Client: The target is an aphid ubiquitin-like domain-containing protein, from Aphis gossypii: MAESKGDAPENRITIKVESSIVGHYDTVFYSMKKTSKIQILMNAYCERTGFDIRSIRFVFNNRVISERVTPSFLEMEDGSEIYVHRAQGGPDDYNNLYLL

The starting antibody Fv is: VH: EVKLHQSGAELVNPGASVKISCKAPGYSIDDTYIEWVKQRPGHGLEWIGEIFPGLESINYNEKFKDKATFTADTSSNTAYMQLSSLTSDDSAVYYCAKLVLDYWGQGTTVTVSS VL: DIELTQSPSSMYASLGERVTITCKASQDVSNRLNWFQQKPGKSPKTLIYHANNLQDGVPSRFSGSGSGQDYSLIISSLEFEDMGIYYCLQYYSLPLTFGGGTKLELK

The predicted pose of the binder on its target:
Amino acid sequence: MAESKGDAPENRITIKVESSIVGHYDTVFYSMKKTSKIQILMNAYCERTGFDIRSIRFVFNNRVISERVTPSFLEMEDGSEIYVHRAQGGPDDYNNLYLL
Amino acid sequence: EVKLHQSGAELVNPGASVKISCKAPGYSIDDTYIEWVKQRPGHGLEWIGEIFPGLESINYNEKFKDKATFTADTSSNTAYMQLSSLTSDDSAVYYCAKLVLDYWGQGTTVTVSS
Amino acid sequence: DIELTQSPSSMYASLGERVTITCKASQDVSNRLNWFQQKPGKSPKTLIYHANNLQDGVPSRFSGSGSGQDYSLIISSLEFEDMGIYYCLQYYSLPLTFGGGTKLELK
């Protein structure tokens, strides 16, 4: 894991991403701007873990989150936790409801 | 056909610098890792490092941290690698790639004259 | 650094032969391992991602298997166009590292 300087600019937070997928339990941390789309975190996670983004769900505060929202919109704070689960019932039905 | 397009071959003097560009037609470099790879005959493939512009994340292989500098220009959708203080050991083909997602540039041959 | 040891470093095989190339990691890489093919004068091309997923456009005679520290690339029936050098890559931890390569030539 690359070393991060501790003087991040204002509006950045560190988000903990924790997999609950059987056989793939891991924890990864991302520093990003609170105004950036969650899409970049999801992309980075999938590119590093090899999971297909359509096969998993990202959950914050017991809600599946859309890649289109921001940490600011979700009212995330430094140290906020996202959990990763396998997609239930297929990637298409509830994804469309939560992507707005 | 080329998924990542790199700048052309360079013939440079020892001690000079070179800057290689990597352009991604059709998708944004801001939301993905762009990897840089060196290939010399007899040395296989070596990972130089990576940049994820949207995360403001840059990771260098320790071996190359004093040799390579990564930047990106989101407005031109172009990633760059600068190689400094060139020596004959830097003569190689350099690739940009999305190693985990399956895109490779066509390669840029750098030849350091002696 | 995670070292990847490919075996064999080079080999000859006949058309139609089943070819197996191995990649052993110095530690568990949890299927974060890709396979690439490089033909002379060309950029590498991804064949297999995440240990065992066939990349779009890659012939079905290619497959990947393995877990933990031990991974294999399999060509079920060798064709003329399969000559080249094959590399594995781990992306479990930084720095990303490649295997030393396996040169595949026809008999």

Where do they meet?

Consultant: Mainly along a target helix carrying Ile40, Ala44, Glu47 and Arg48, with strand residues Arg12 and Tyr30 and loop residue Gly50 contributing. Antibody residues take H: or L: for heavy or light chain and are numbered sequentially along each; unprefixed residues are the target's. Every structure and binding effect here is computed, not measured.

Client: What does H:E56R + L:L96V do?

Consultant: It is predicted to weaken binding greatly. In the starting design, H:Glu56 in CDR-H2 forms salt bridges with Arg12 and Lys33, while L:Leu96 in CDR-L3 has no stable contact. Reversing a charge beside basic residues looks costly, but the mutant has no reliable pose, and neither mutation can be singled out.

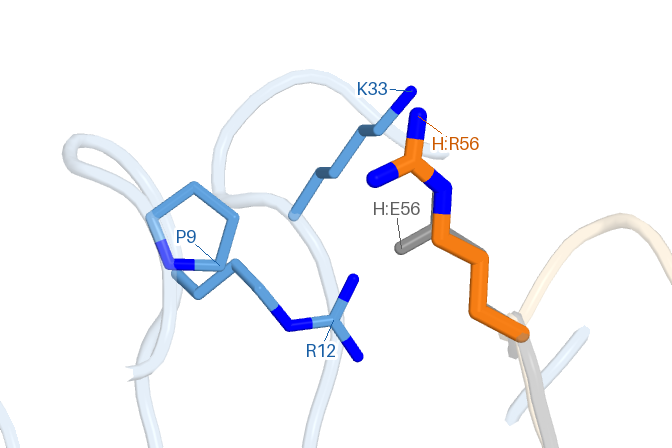
H:E56R overlaid on the earlier pose near Pro9, Arg12 and Lys33, with the old side chain gray, the new one orange and target residues blue. Throughout, dashed lines are the polar contacts of just the one model drawn; the discussion ignores those that don't recur across predictions.

Client: And H:E56R + L:Y91I?

Consultant: Predicted affinity rises, making this the current lead. H:Arg56 lies against Arg12 and Ser31 despite the like charge, and L:Ile91 only grazes Arg48, where the tyrosine packs. The antibody shifts, gaining hydrogen bonds from H:Tyr33 to Tyr30 and from the H:Gly54 backbone to Arg12, while losing the H:Asp31 bond to Asn43. The new seating may outweigh the lost salt bridges. Evidently H:Arg56 can be accommodated.

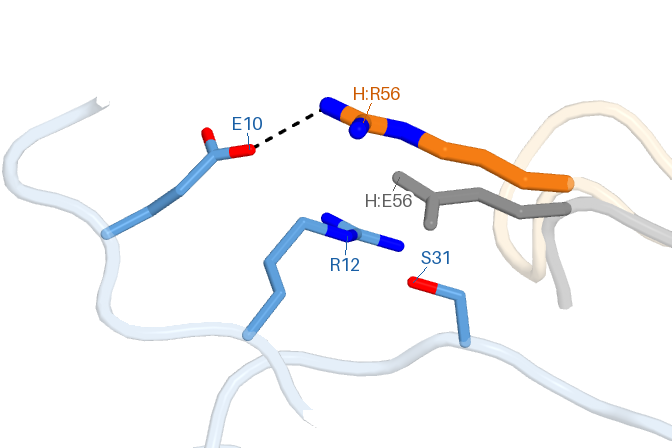
H:E56R near Glu10, Arg12 and Ser31, with the old binder overlaid on the new pose.

Client: Building on that, what about H:R56Q + H:K98Y + L:R32H + L:S93R?

Consultant: It ranks far lower, with no dependable pose. In the current lead, L:Arg32 of CDR-L1 hydrogen-bonds to the backbone of Thr49 and Gly50 and rests on Phe51, and L:Ser93 bonds to Asp26. Histidine may lack arginine's reach, but the H:Arg56 packing and that serine change too, as does the non-contacting H:Lys98.

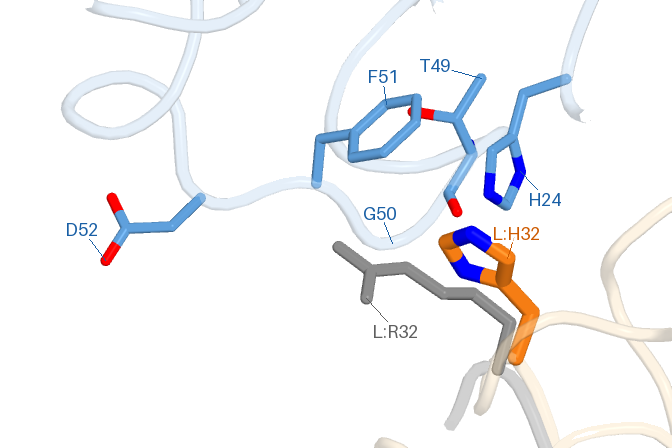
L:R32H with His24, Thr49, Gly50, Phe51 and Asp52.

Client: How does H:Y33E + H:R56W + L:Y92H fare?

Consultant: It comes out far behind in the prediction, and its placement is uncertain. Besides replacing H:Arg56, it changes rings that cover much of the site: H:Tyr33 of CDR-H1 lies across Ala44, Glu47 and Arg48, and L:Tyr92 across Gly23, His24 and Phe51. Glutamate would offer less packing surface and bring negative charge near Glu47.

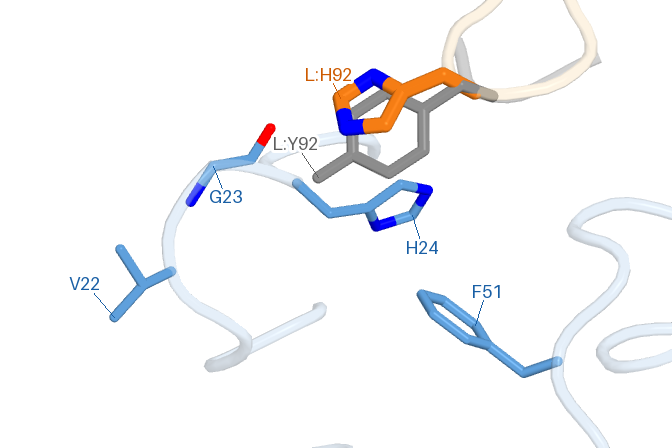
L:Y92H overlaid on the earlier pose beside Val22, Gly23, His24 and Phe51.

Client: What happens with H:R56E + L:N31G + L:I91Y?

Consultant: Predicted affinity falls. The two reversions restore the salt bridges to Arg12 and Lys33 and the tyrosine's packing on Arg48; L:31 makes no lasting contact either way. The pose shifts, recovering the Asn43 bond but giving up those from H:Tyr33 to Tyr30 and H:Gly54 to Arg12.

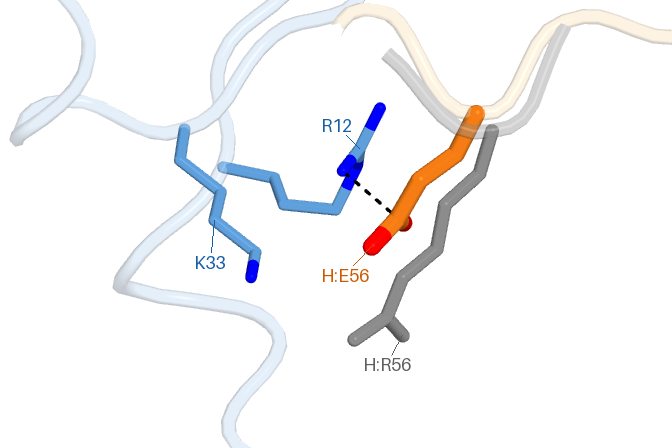
H:R56E beside Arg12 and Lys33, with the old binder overlaid on the new pose.

Client: And just H:R56E + L:N31G?

Consultant: This also ranks lower than the current lead. Even with L:Ile91 retained, the salt bridges return, the pose moves and the same hydrogen bonds go. Since L:31 stays out of contact, I infer that H:Arg56 helps set the preferred seating, although the glycine could act indirectly.

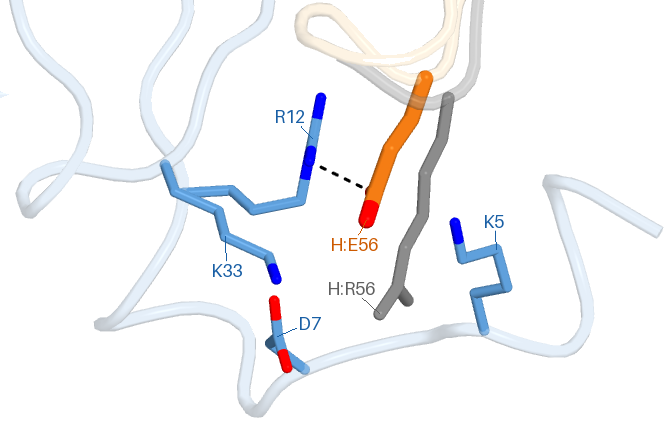
H:R56E near Lys5, Asp7, Arg12 and Lys33, with the old binder overlaid on the new pose.

Client: What of H:T32N + H:R56S + L:R32L?

Consultant: It is predicted to impair binding severely, and no trustworthy pose emerges. The mutations alter H:Thr32, which hydrogen-bonds to Glu47, and both arginines. Serine offers little surface to Arg12, and leucine's side chain cannot hydrogen-bond to the Thr49 and Gly50 backbone. Any of these could contribute.

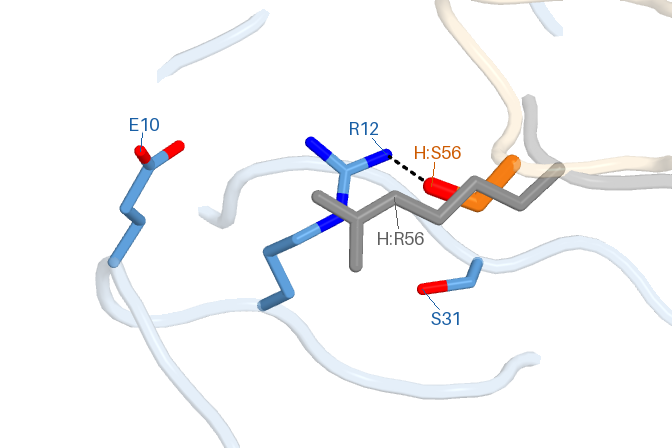
H:R56S with Glu10, Arg12 and Ser31.

Client: How about H:R56D + L:Y92H?

Consultant: Predicted affinity drops sharply. H:Asp56 forms a salt bridge with Arg12, but as with glutamate, the pose shifts and the Tyr30 hydrogen bond disappears. L:His92 keeps neither the tyrosine's packing nor its backbone bond to His24. Losing that loop contact may explain why the predicted fall exceeds those with glutamate.

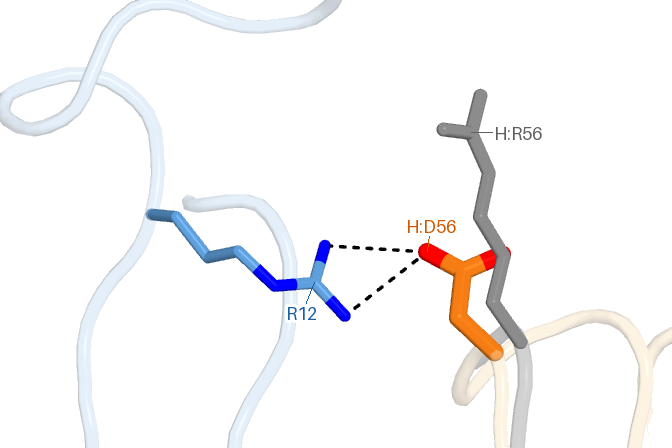
H:R56D beside Arg12, with the old binder overlaid on the new pose.

Client: What does H:D31Q + L:S30Q + L:L96I give?

Consultant: It ranks about level, so the current lead stays. H:Gln31 packs against Ile40, which the aspartate only brushes, while L:30 and L:96 remain marginal near Arg86 and Arg48 respectively. Hydrogen bonds from L:Ser93 and L:Leu94 to Asp26, and from L:Arg32 to Gly50, are lost. Gains and losses may cancel.

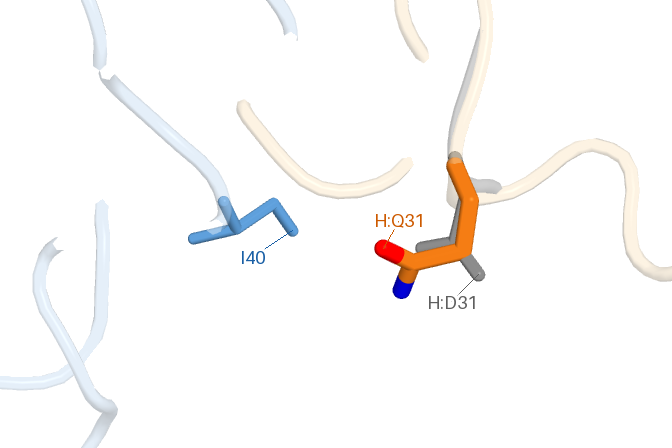
H:D31Q beside Ile40.

Client: And H:T32L + H:L55F + L:R32S + L:S93N?

Consultant: It is predicted to weaken binding substantially, with no credible pose. H:Leu55 sits against Tyr30 and Ile40, its backbone bonded to that of Ser31, and phenylalanine might crowd that spot. The other mutations replace side chains bonding to Glu47, the Thr49 and Gly50 backbone, and Asp26, so the cause is unresolved.

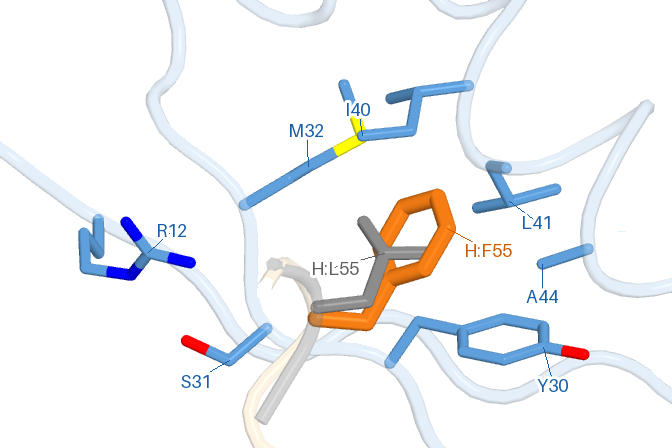
H:L55F overlaid on the earlier pose among Arg12, Tyr30, Ser31, Met32, Ile40, Leu41 and Ala44.

Client: What about L:S93K + L:L94W in CDR-L3?

Consultant: The pair ranks much lower. Lysine might seem a partner for Asp26, yet it loses the serine's hydrogen bond and merely skims Arg48. L:Trp94 packs against Val28 and Arg48 but loses the backbone bond to Asp26. H:Ser57 also releases the Phe29 backbone, and L:Arg32 its bond to Gly50, suggesting that the added bulk disturbs the wider fit.

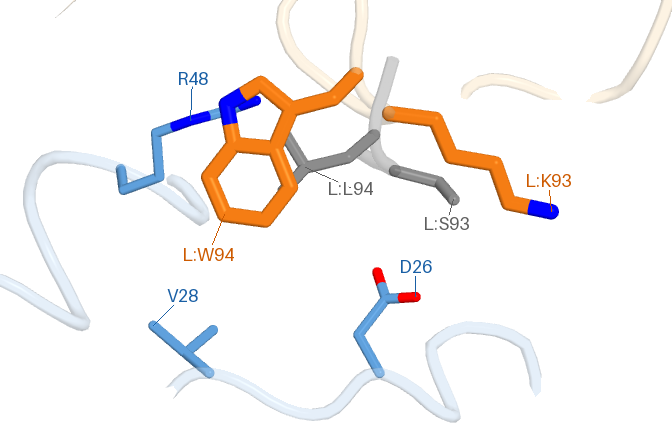
L:L94W + L:S93K with Asp26, Val28 and Arg48.

Client: How does H:Y33R + H:F52L + L:Y92F do?

Consultant: It is predicted to improve binding and becomes the current lead. H:Arg33 trades the Tyr30 bond for a salt bridge with Glu47 and a bond to the Ala44 backbone, though it lies beside the like-charged Arg48. H:Leu52 hardly reaches Ala44, where phenylalanine packs, and H:Thr32 loses its Glu47 bond. L:Phe92 preserves the tyrosine's contacts, so that hydroxyl looks dispensable. Which mutation supplies the gain is unclear.

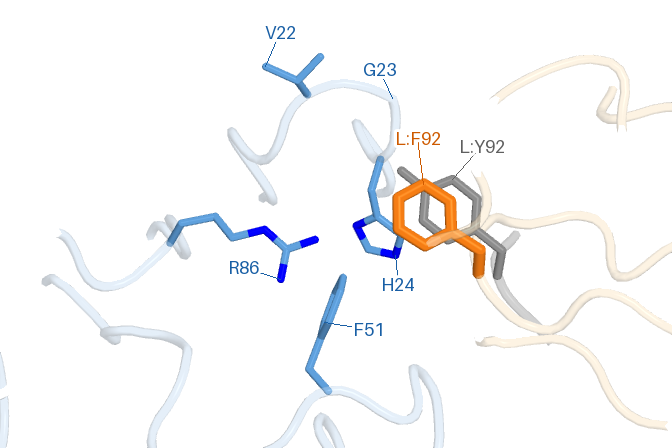
L:Y92F with Val22, Gly23, His24, Phe51 and Arg86.

Client: From there, what about H:R33Y + H:L52F + H:G54Y + H:L99G?

Consultant: It comes out ahead in the prediction and takes over as the current lead, keeping L:Phe92. The restored rings regain the Tyr30 bond and packing on Ala44, and H:Thr32 bonds to Glu47 again. H:Tyr54 retains the backbone bond to Arg12 while adding packing on hydrophobic Ile40. H:Gly99 in CDR-H3 just brushes Glu47, where leucine has no stable contact. Fuller coverage of the helix plausibly helps, but no mutation is isolated.

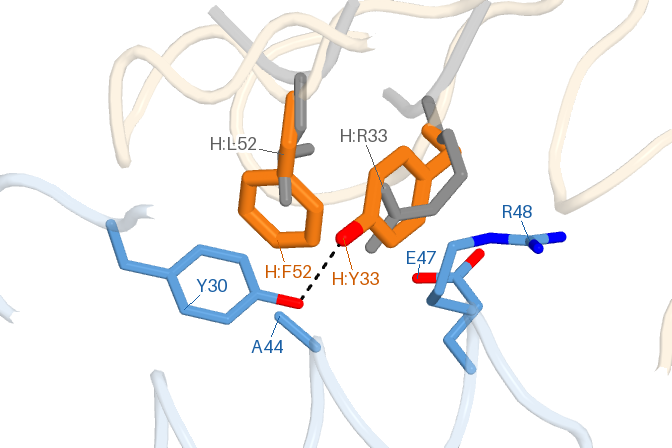
H:R33Y + H:L52F with Tyr30, Ala44, Glu47 and Arg48.

Client: And H:L55I + L:R32K + L:L94I + L:L96Y?

Consultant: Predicted affinity falls steeply, and the pose cannot be trusted. The current lead has H:Leu55 against Tyr30 and Ile40, L:Arg32 on Gly50 and Phe51, and L:Leu94 and L:Leu96 against Arg48. Isoleucine branches nearer the backbone, lysine lacks arginine's flat hydrogen-bonding group, and tyrosine adds bulk, so shape may matter even where chemistry is similar.

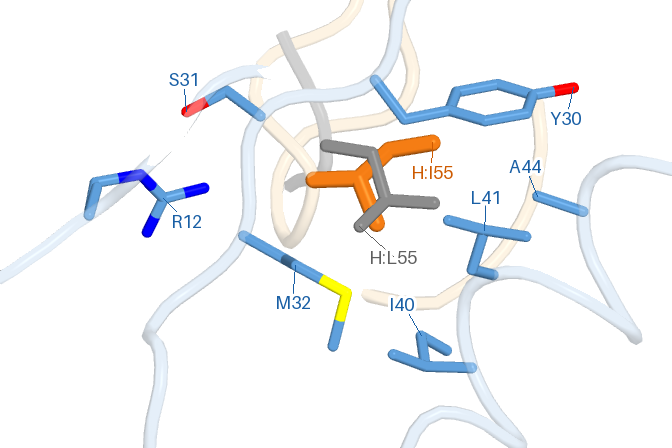
H:L55I among Arg12, Tyr30, Ser31, Met32, Ile40, Leu41 and Ala44.

Client: What does H:S57I + L:I91Q do?

Consultant: It is predicted to impair binding heavily. H:Ile57 still contacts Tyr30 but has no hydroxyl for the Phe29 backbone. L:Gln91 gains bonds to the backbone of Glu47 and Arg48, and H:Tyr54 to Ser36. However, the bonds from H:Tyr33 to Tyr30, L:Gln27 to Gly23 and L:Ser30 to Arg86 vanish, and the new ones apparently do not compensate.

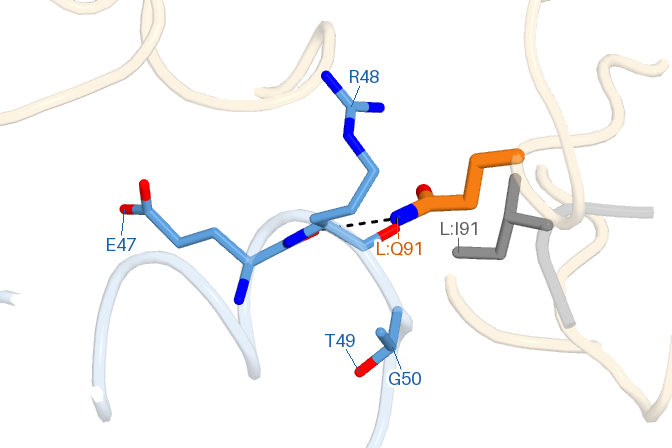
L:I91Q with Glu47, Arg48, Thr49 and Gly50.

Client: And H:L55T + L:F92P + L:S93N?

Consultant: It lands far behind in the prediction. H:Thr55 keeps Tyr30 and the Ser31 backbone bond but no longer reaches Ile40. L:Pro92 keeps the backbone bond to His24 but loses the ring's packing, and L:Asn93 bonds to the Gly23 backbone instead of Asp26. Lost nonpolar contact in both chains is a plausible cause.

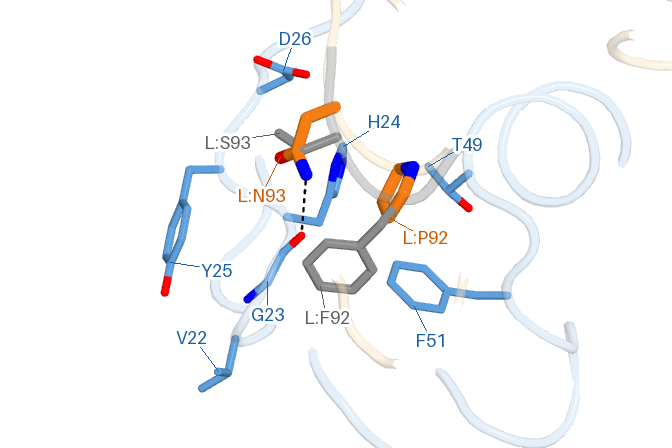
L:F92P + L:S93N with Val22, Gly23, His24, Tyr25, Asp26, Thr49 and Phe51.

Client: Which design is best overall?

Consultant: The current lead, carrying H:G54Y + H:E56R + H:L99G + L:Y91I + L:Y92F. It ranks far higher than the start, with a confidently predicted interface: VH: EVKLHQSGAELVNPGASVKISCKAPGYSIDDTYIEWVKQRPGHGLEWIGEIFPYLRSINYNEKFKDKATFTADTSSNTAYMQLSSLTSDDSAVYYCAKGVLDYWGQGTTVTVSS VL: DIELTQSPSSMYASLGERVTITCKASQDVSNRLNWFQQKPGKSPKTLIYHANNLQDGVPSRFSGSGSGQDYSLIISSLEFEDMGIYYCLQIFSLPLTFGGGTKLELK

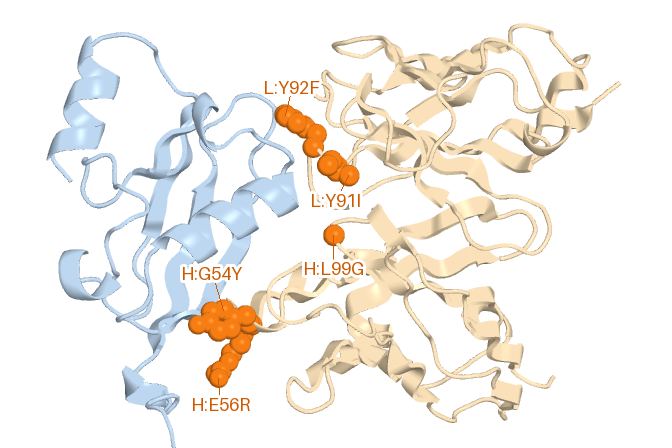
The whole final complex, with the target pale blue, the binder pale orange and side chains differing from the start as orange spheres.

Client: So what does this target want from a binder?

Consultant: The predictions favor aromatic rings at H:33, H:52 and H:54 covering the helix from Ile40 to Arg48, though arginine at H:33 and leucine at H:52 are tolerated together. Along the strands, they favor leucine at H:55 against Tyr30 and Ile40, arginine at H:56 against Arg12 and Ser31, and a small hydroxyl at H:57 for the Phe29 backbone. H:Thr32 bonds to Glu47 and H:Glu50 pairs with Arg48.

In the light chain, they favor arginine at L:32 and phenylalanine or tyrosine at L:92 against Phe51 and its neighboring loops, serine at L:93 for Asp26, and aliphatic side chains at L:91, L:94 and L:96 around Arg48. Because mutations come in groups, these preferences are inferred. The predictions discourage acids at H:56 despite their salt bridges, histidine or proline at L:92, bulk at L:93 and L:94, and replacing H:Leu55 or L:Arg32.